The starting design is a 119-residue nanobody set against an ATP-cone domain-containing protein from a Tissierellia bacterium. All structures and outcomes here come from a predictive model, so real binding may differ.

Target: MNVIKKNGRQESFQADKLALSAINTAGDLSQTITNKEGQMIAADVFKIVRQIRGDDGLTSVYELRTILGNVLKQFGYKRVAQHYLCGGLEP

Starting design: QVQLVESGGGLVQAGGSLRLSCAASGSDFNIYLMGWYRQAPGKQRELVAAISYLGSTDYADSVKGRFTISRDNAKNTVYLQMNSLKPGDTAVYYCNLEARRDGTKYDYWGQGTQVTVSS

The two are predicted to dock like this:
Amino acid sequence: MNVIKKNGRQESFQADKLALSAINTAGDLSQTITNKEGQMIAADVFKIVRQIRGDDGLTSVYELRTILGNVLKQFGYKRVAQHYLCGGLEP
Amino acid sequence: QVQLVESGGGLVQAGGSLRLSCAASGSDFNIYLMGWYRQAPGKQRELVAAISYLGSTDYADSVKGRFTISRDNAKNTVYLQMNSLKPGDTAVYYCNLEARRDGTKYDYWGQGTQVTVSS
Repeated sequence: MNVIKKNGRQESFQADKLALSAINTAGDLSQTITNKEGQMIAADVFKIVRQIRGDDGLTSVYELRTILGNVLKQFGYKRVAQHYLCGGLEP
Repeated sequence: QVQLVESGGGLVQAGGSLRLSCAASGSDFNIYLMGWYRQAPGKQRELVAAISYLGSTDYADSVKGRFTISRDNAKNTVYLQMNSLKPGDTAVYYCNLEARRDGTKYDYWGQGTQVTVSS
């Protein structure tokens, strides 16, 4: 699974980087996502993106942030989710 | 409120197997994490296995390859298949559910079920 970044470069999918992003964003908002929760959330995001794109598929940073935001919103992290659904997608 | 019903504990010989189950009923909370913890006499409660709503898992190193966690989201039920049991697995096993609403965590615990592994 490869990811097209905002600058057009491709990188392999990195679950730990996604988990750390969510944990740090929660901390900035005075909420706690534990390391265990963050890792499991990132693994769930990976499952969703694989279902959409296939095992050897290509995704974008924008698609990943949207999926992450939706997972966070579904499981009670509404304020953390809005960081990914609104702030990262505005021109 | 969430109510938990645990079953499946007991006495088993080393090398044997047991399957624990825990069914959750009650409120409209989305239950993201379900799992099993255990506590042996004189020790702190420790994580055994956890499973997310979409099936991502986390295992304690001491049980990897021997224990398998699974869940049925339609029934809000979590299972722990325990194979190749060792005397060191002897403990009270607790079902745990973690639900969150707007960052607030709600934890629910079962009453515990005894697992005893004889040598």

Residues are numbered sequentially along each chain, not by an antibody scheme. The nanobody's CDR1 and CDR2 loops lie against target helices carrying Met40, Asp44 and Phe75, while CDR3 reaches the target's Glu37, Gly76 and Tyr77. Each step alters the current lead, the best design so far, and every substitution is in the binder.

Problem: Tyr53 rests on the target's Phe75, and Leu54 on its Asp44 and Ile48. What do Tyr53Phe and Leu54Tyr do?

Solution: Predicted binding is essentially unchanged, and the lead stands. Phe53 lies against target Gln74, while Tyr54 keeps the leucine's partners and adds Val71 and Gln74. Binder Tyr37 loses its hydrogen bond to target Lys36, perhaps offsetting the extra packing.

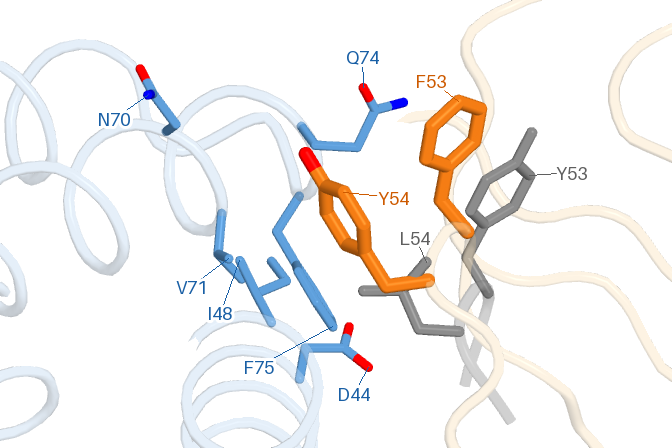
Leu54Tyr and Tyr53Phe near target Asp44, Ile48, Gln74 and Phe75, with old side chains gray, new ones orange and target residues blue. These views use one predicted model apiece and draw its polar contacts as dashes; some don't hold up in repeat predictions, and the text doesn't count them.

Problem: Ser52 touches the target's Met40 and hydrogen-bonds to its Asp44. How does Ser52Phe fare?

Solution: Predicted affinity decreases sharply, and the model cannot place the binder reliably. Phenylalanine has no hydroxyl to offer the carboxylate and is probably too large for the space.

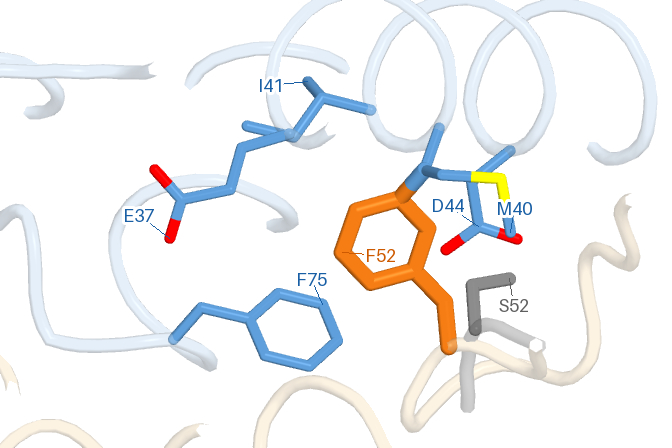
Ser52Phe with target Met40, Ile41 and Asp44.

Problem: Ala50 only grazes the target's Met40. Arg100 forms a salt bridge with target Glu37 and both touches and hydrogen-bonds to Tyr77. What follows from Ala50Met with Arg100Leu?

Solution: Computed binding goes up, and both substitutions enter the lead. Met50 reaches target Lys36 and Met40, and Leu100 lies on Gly76 and Tyr77. Target Lys36 trades its bond with binder Tyr37 for a salt bridge with Asp58, and binder Lys105 hydrogen-bonds to target Tyr77 and the Thr32 backbone. Better nonpolar packing may contribute, but neither substitution can be credited alone.

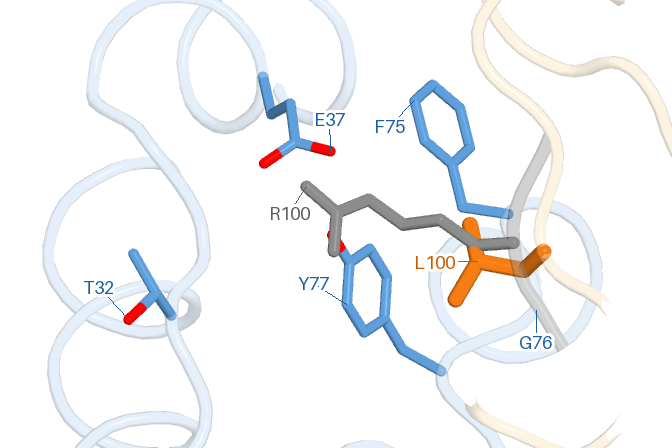
Arg100Leu with target Glu37, Gly76 and Tyr77.

Problem: Tyr32 now lies on the target's Gln74 and Phe75 and hydrogen-bonds to the Gln74 backbone. Leu33 contacts target Met40 and Phe75. What about Tyr32Ser and Leu33Lys?

Solution: The predicted loss is large, with no dependable pose. Removing a ring and placing a charge beside nonpolar side chains could each be responsible.

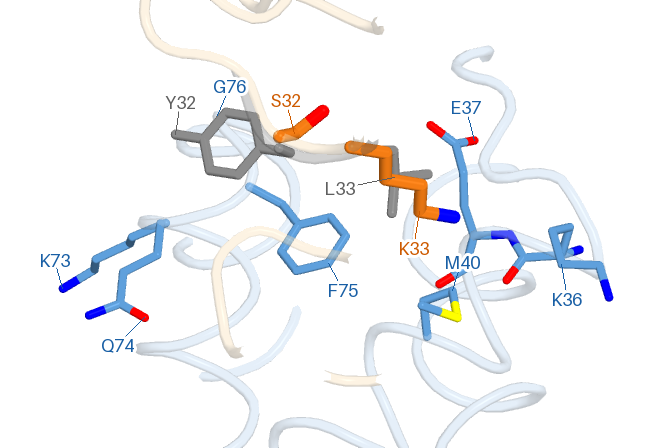
Tyr32Ser and Leu33Lys laid onto the earlier pose, with target Met40, Gln74 and Phe75.

Problem: Leu54 touches the target's Asp44 and Ile48, and its backbone hydrogen-bonds to Lys47. Ser56 sits against target Ala43 and bonds to Asp44. What is the effect of Leu54Thr and Ser56Thr?

Solution: The pair is predicted to be very harmful, leaving the binder's position uncertain. Threonine may be too short to cover target Ile48 from position 54, or its branch may crowd position 56.

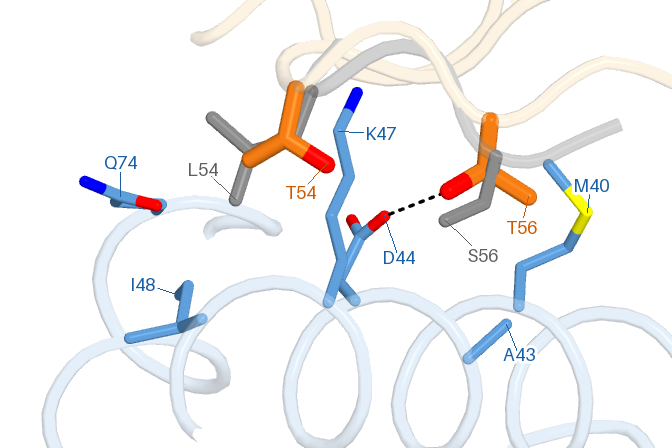
Leu54Thr and Ser56Thr with target Ala43, Asp44, Lys47 and Ile48.

Problem: Tyr32 and Leu33 both lean on the target's Phe75. What happens with Tyr32Phe and Leu33Lys?

Solution: Computed binding goes far down, and no convincing complex emerges. Keeping the ring at 32 does not rescue the design, which casts suspicion on Lys33, although the tyrosine hydroxyl is missing too.

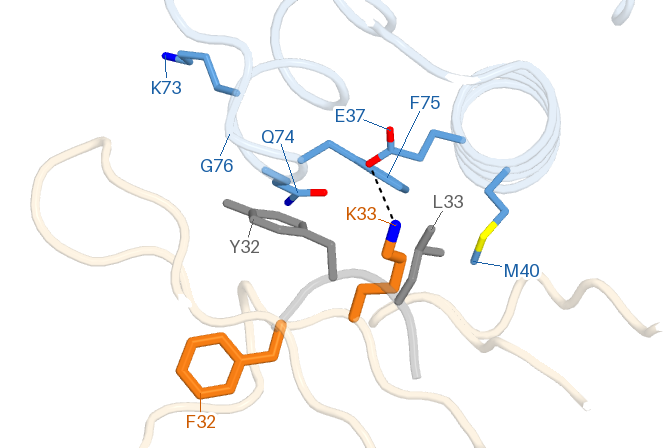
Leu33Lys and Tyr32Phe with target Met40, Gln74 and Phe75.

Problem: Tyr32 hydrogen-bonds to the target's Gln74 backbone, and Ser52 to its Asp44. How do Tyr32Phe and Ser52Val compare with the lead?

Solution: Predicted binding is greatly reduced, and the pose is unresolved. Both substitutions remove a bonding hydroxyl, so the cost may come from either or both.

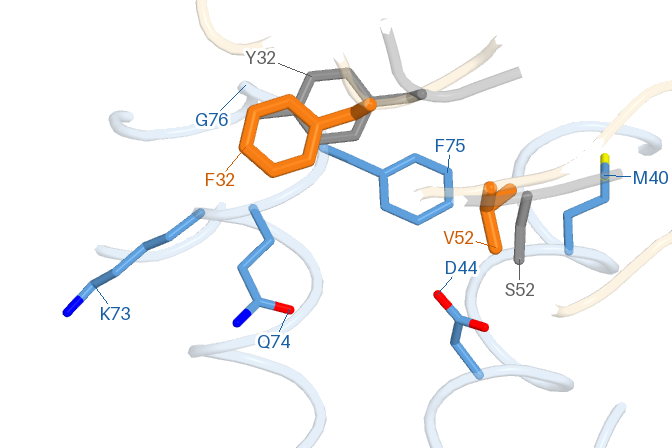
Tyr32Phe and Ser52Val with target Asp44, Gln74 and Phe75.

Problem: Ser52 bonds to the target's Asp44, while Thr57 just brushes its Met40. What comes of Ser52Lys and Thr57Trp?

Solution: Predicted affinity decreases steeply, with no trustworthy placement. Lysine could in principle pair with aspartate, but it may be too long for a site that suits serine. The bulky tryptophan could also be at fault.

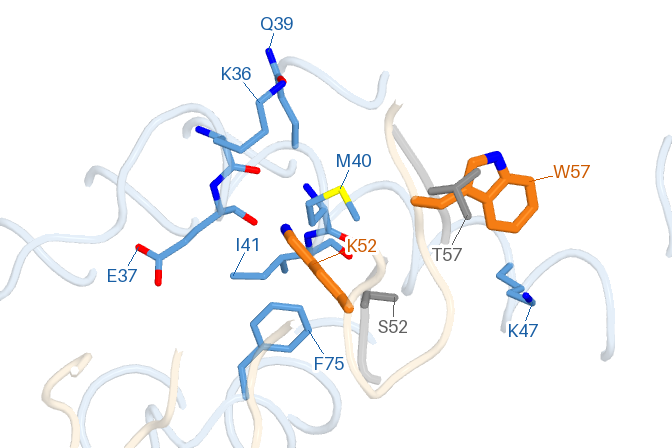
Ser52Lys and Thr57Trp laid onto the earlier pose, with target Met40, Ile41 and Lys47.

Problem: Tyr32 covers the target's Gln74 and Phe75, and Leu54 its Asp44 and Ile48. What do Tyr32Ser and Leu54Arg do?

Solution: The result is a predicted loss, so the lead stays. Ser32 retains only target Phe75. Arg54 still lies along target Asp44 and Ile48, but forms no salt bridge and lacks the backbone bond to Lys47. This thinner set of contacts probably accounts for the decline.

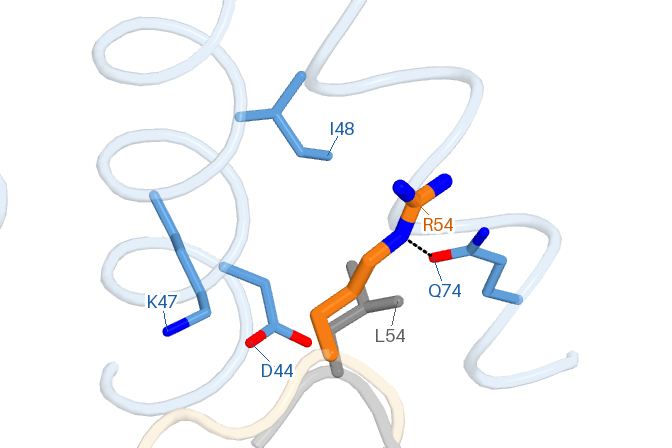
Leu54Arg with target Asp44, Lys47 and Ile48.

Problem: Tyr32 bonds to the target's Gln74 backbone, and Met50 lies against its Lys36 and Met40. What is expected of Tyr32Leu with Met50Ala?

Solution: Computed binding goes down heavily. Leu32 touches target Phe75 and Tyr77 but cannot make the hydrogen bond, and Ala50 hardly reaches the methionine's partners. Binder Leu33 also leaves target Phe75, and binder Asp58 loses its salt bridge, suggesting a general loosening.

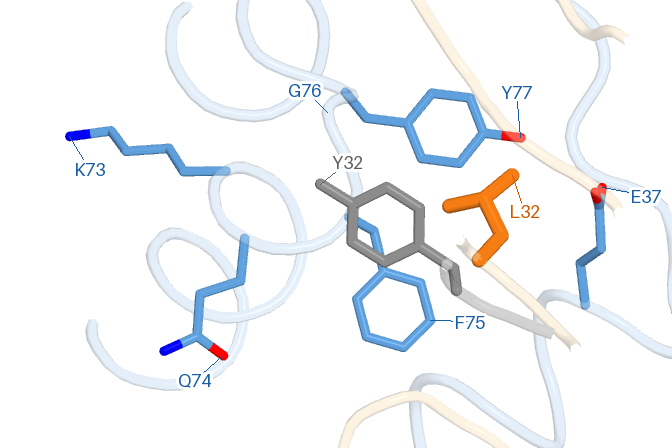
Tyr32Leu with target Gln74, Phe75 and Tyr77.

Problem: Asp58 forms a salt bridge with the target's Lys36, and Tyr59 has no lasting target contact. How do Asp58Ala and Tyr59Ser fare?

Solution: Predicted binding is improved, and both are carried forward. Ala58 only skims target Gln39 and Met40, and Ser59 makes no stable contact. Binder Lys105 exchanges its bond to the target's Thr32 backbone for one to the Phe75 backbone. Binder Leu54 loses its bond to target Lys47, and Leu100 leaves target Tyr77. These contacts do not readily explain the gain.

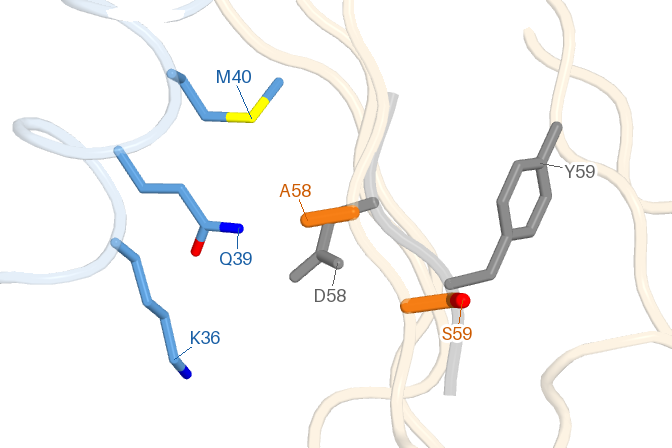
Asp58Ala and Tyr59Ser with target Lys36, Gln39 and Met40.

Problem: Thr104 in CDR3 makes no consistent contact with the target. What does Thr104Asp do?

Solution: Predicted affinity increases, and Asp104 joins the lead. It forms a salt bridge with target Lys78, and the interface shifts. Binder Tyr32 now hydrogen-bonds to target Asp44, Leu54 regains its bond to Lys47, and Ser56 moves from Ala43 to Met40. Binder Leu33 leaves target Met40, and Met50 leaves Lys36. The benefit could come from the charge pair or from this resettling.

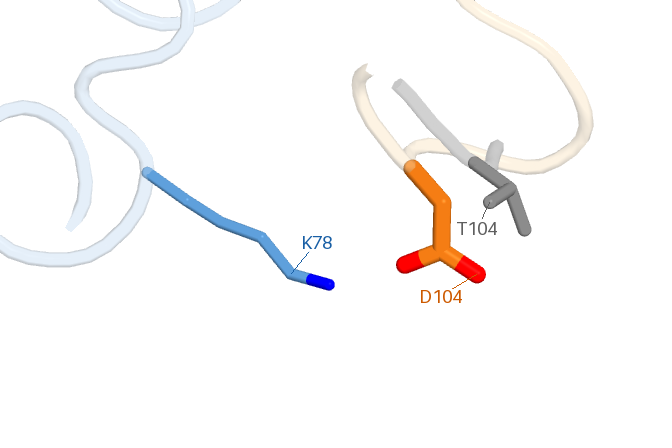
Thr104Asp with target Lys78, the old binder laid onto the new pose.

Problem: Met50 rests on the target's Met40, and Ala58 now sits against its Lys36 and Met40. What follows from Met50Ala and Ala58Asp?

Solution: Restoring these starting residues brings a large predicted loss. Both still touch target Met40, but Asp58 does not recover its salt bridge with Lys36. A smaller side chain at 50 and an unpaired charge at 58 probably suit this nonpolar patch poorly.

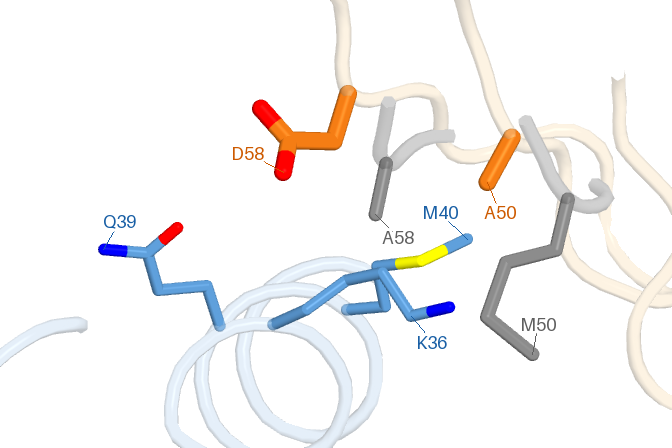
Ala58Asp and Met50Ala with target Lys36, Gln39 and Met40.

Problem: Ile51 scarcely meets the target's Met40, while Ala58 contacts it and Lys36. What about Ile51His and Ala58Tyr?

Solution: Predicted binding is severely reduced, and the model settles on no clear pose. Tyrosine may crowd the target, or histidine may disturb the nanobody's own core, toward which this isoleucine usually points.

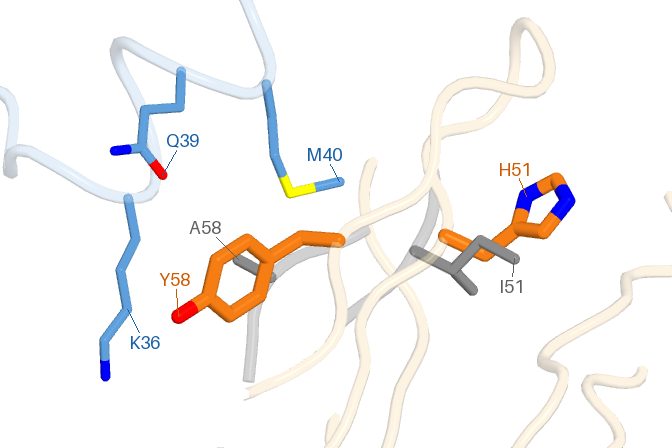
Ala58Tyr and Ile51His with target Lys36, Gln39 and Met40.

Problem: Ser56 touches the target's Met40 and hydrogen-bonds to its Asp44. What is the effect of Ser56Trp?

Solution: This single substitution is predicted to be very harmful, leaving no credible pose. It removes a hydroxyl from beside the carboxylate and probably forces a large ring into a tight space.

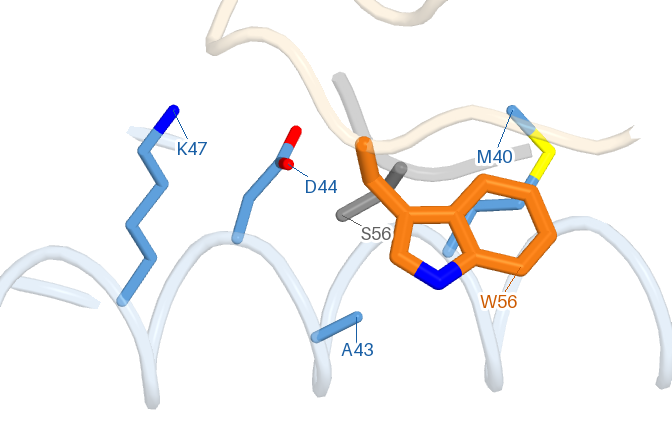
Ser56Trp with target Met40, Ala43, Asp44 and Lys47.

Problem: Gly103 grazes the target's Lys78, with which Asp104 forms a salt bridge. What happens with Gly103Pro and Asp104Arg?

Solution: The pair is predicted to be about harmless, though it does not displace the lead. Pro103 stays at the fringe of target Lys78, and Arg104 finds no regular partner. The salt bridge therefore seems dispensable, at least alongside proline, and may not be the whole reason for the earlier gain.

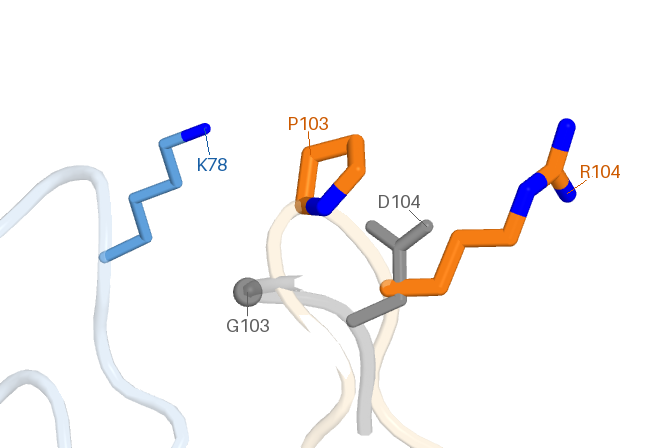
Gly103Pro and Asp104Arg with target Lys78.

Problem: Tyr32 lies on the target's Gln74 and Phe75 and hydrogen-bonds to its Asp44. How does Tyr32Phe fare alone?

Solution: Computed binding goes down. Phe32 keeps the packing but loses the hydrogen bond, which points to the hydroxyl as useful. The pose survives, hinting that Lys33 and Val52 added to the damage when paired with this substitution in an earlier lead.

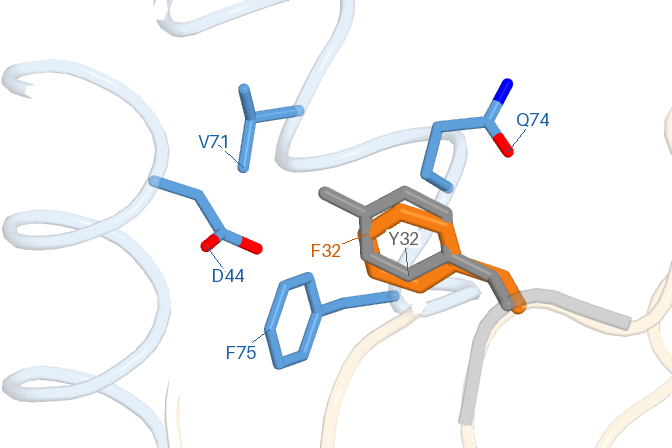
Tyr32Phe with target Asp44, Gln74 and Phe75.

Problem: The backbone of Ser59 now hydrogen-bonds to the target's Lys36, and Glu98 lightly touches its Gln74, Phe75 and Gly76. What do Ser59Tyr and Glu98Asp do?

Solution: Predicted affinity decreases, and neither is kept. Tyr59 has no persistent target contact, while target Lys36 forms a salt bridge with binder Asp98 and touches Met50. The lysine apparently changes partners, but the contacts do not show why that is less favorable.

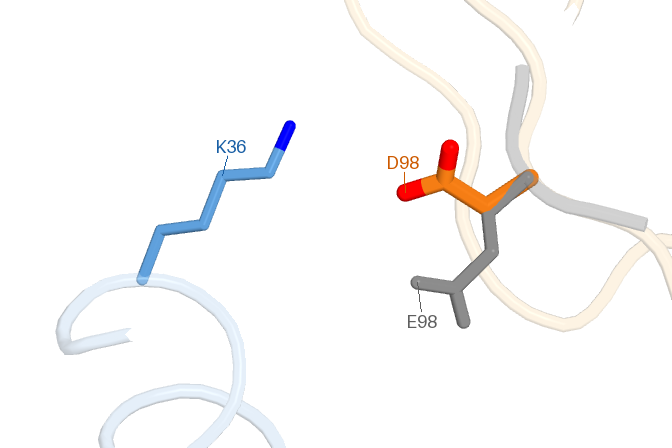
Glu98Asp with target Lys36, the old binder laid onto the new pose.

The best design overall carries Ala50Met, Asp58Ala, Tyr59Ser, Arg100Leu and Thr104Asp. Its predicted binding is far better than that of the starting design, and its interface is modelled with confidence.

Final design: QVQLVESGGGLVQAGGSLRLSCAASGSDFNIYLMGWYRQAPGKQRELVAMISYLGSTASADSVKGRFTISRDNAKNTVYLQMNSLKPGDTAVYYCNLEALRDGDKYDYWGQGTQVTVSS

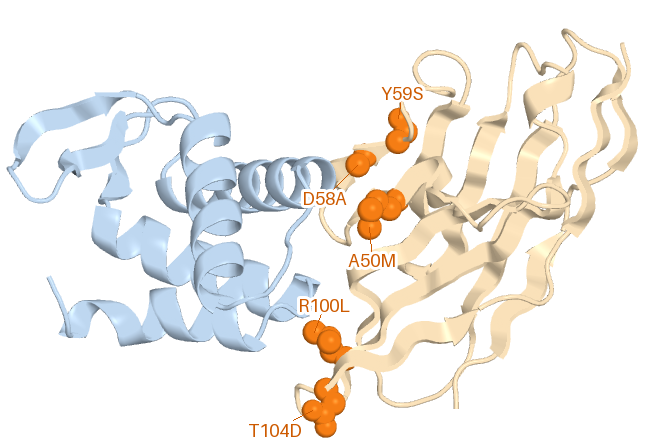
The whole final complex, with the target pale blue, the binder pale orange and side chains that differ from the start as orange spheres.

The predictions favor a binder that surrounds the target's Asp44 with hydroxyls: small serines at 52 and 56, and a tyrosine at 32 whose ring also covers target Gln74 and Phe75. They favor nonpolar side chains nearby, with Leu33 on target Phe75, Met50 and a small Ala58 on Met40, Leu54 on Ile48 and Leu100 on Gln74, though most of this support comes from paired substitutions.

At the edges, binder Asp61 and the Ser59 backbone meet target Lys36, and Asp104 meets target Lys78. A salt bridge alone is a poor guide to predicted affinity, since some are lost without penalty. Positions 53, 54, 103 and 104 accept certain replacements. The changes to avoid in these models are bulk at 52 or 56 and loss of the hydroxyl at 32, and, less certainly, lysine at 33, a return to alanine at 50, and a charged or large side chain at 58.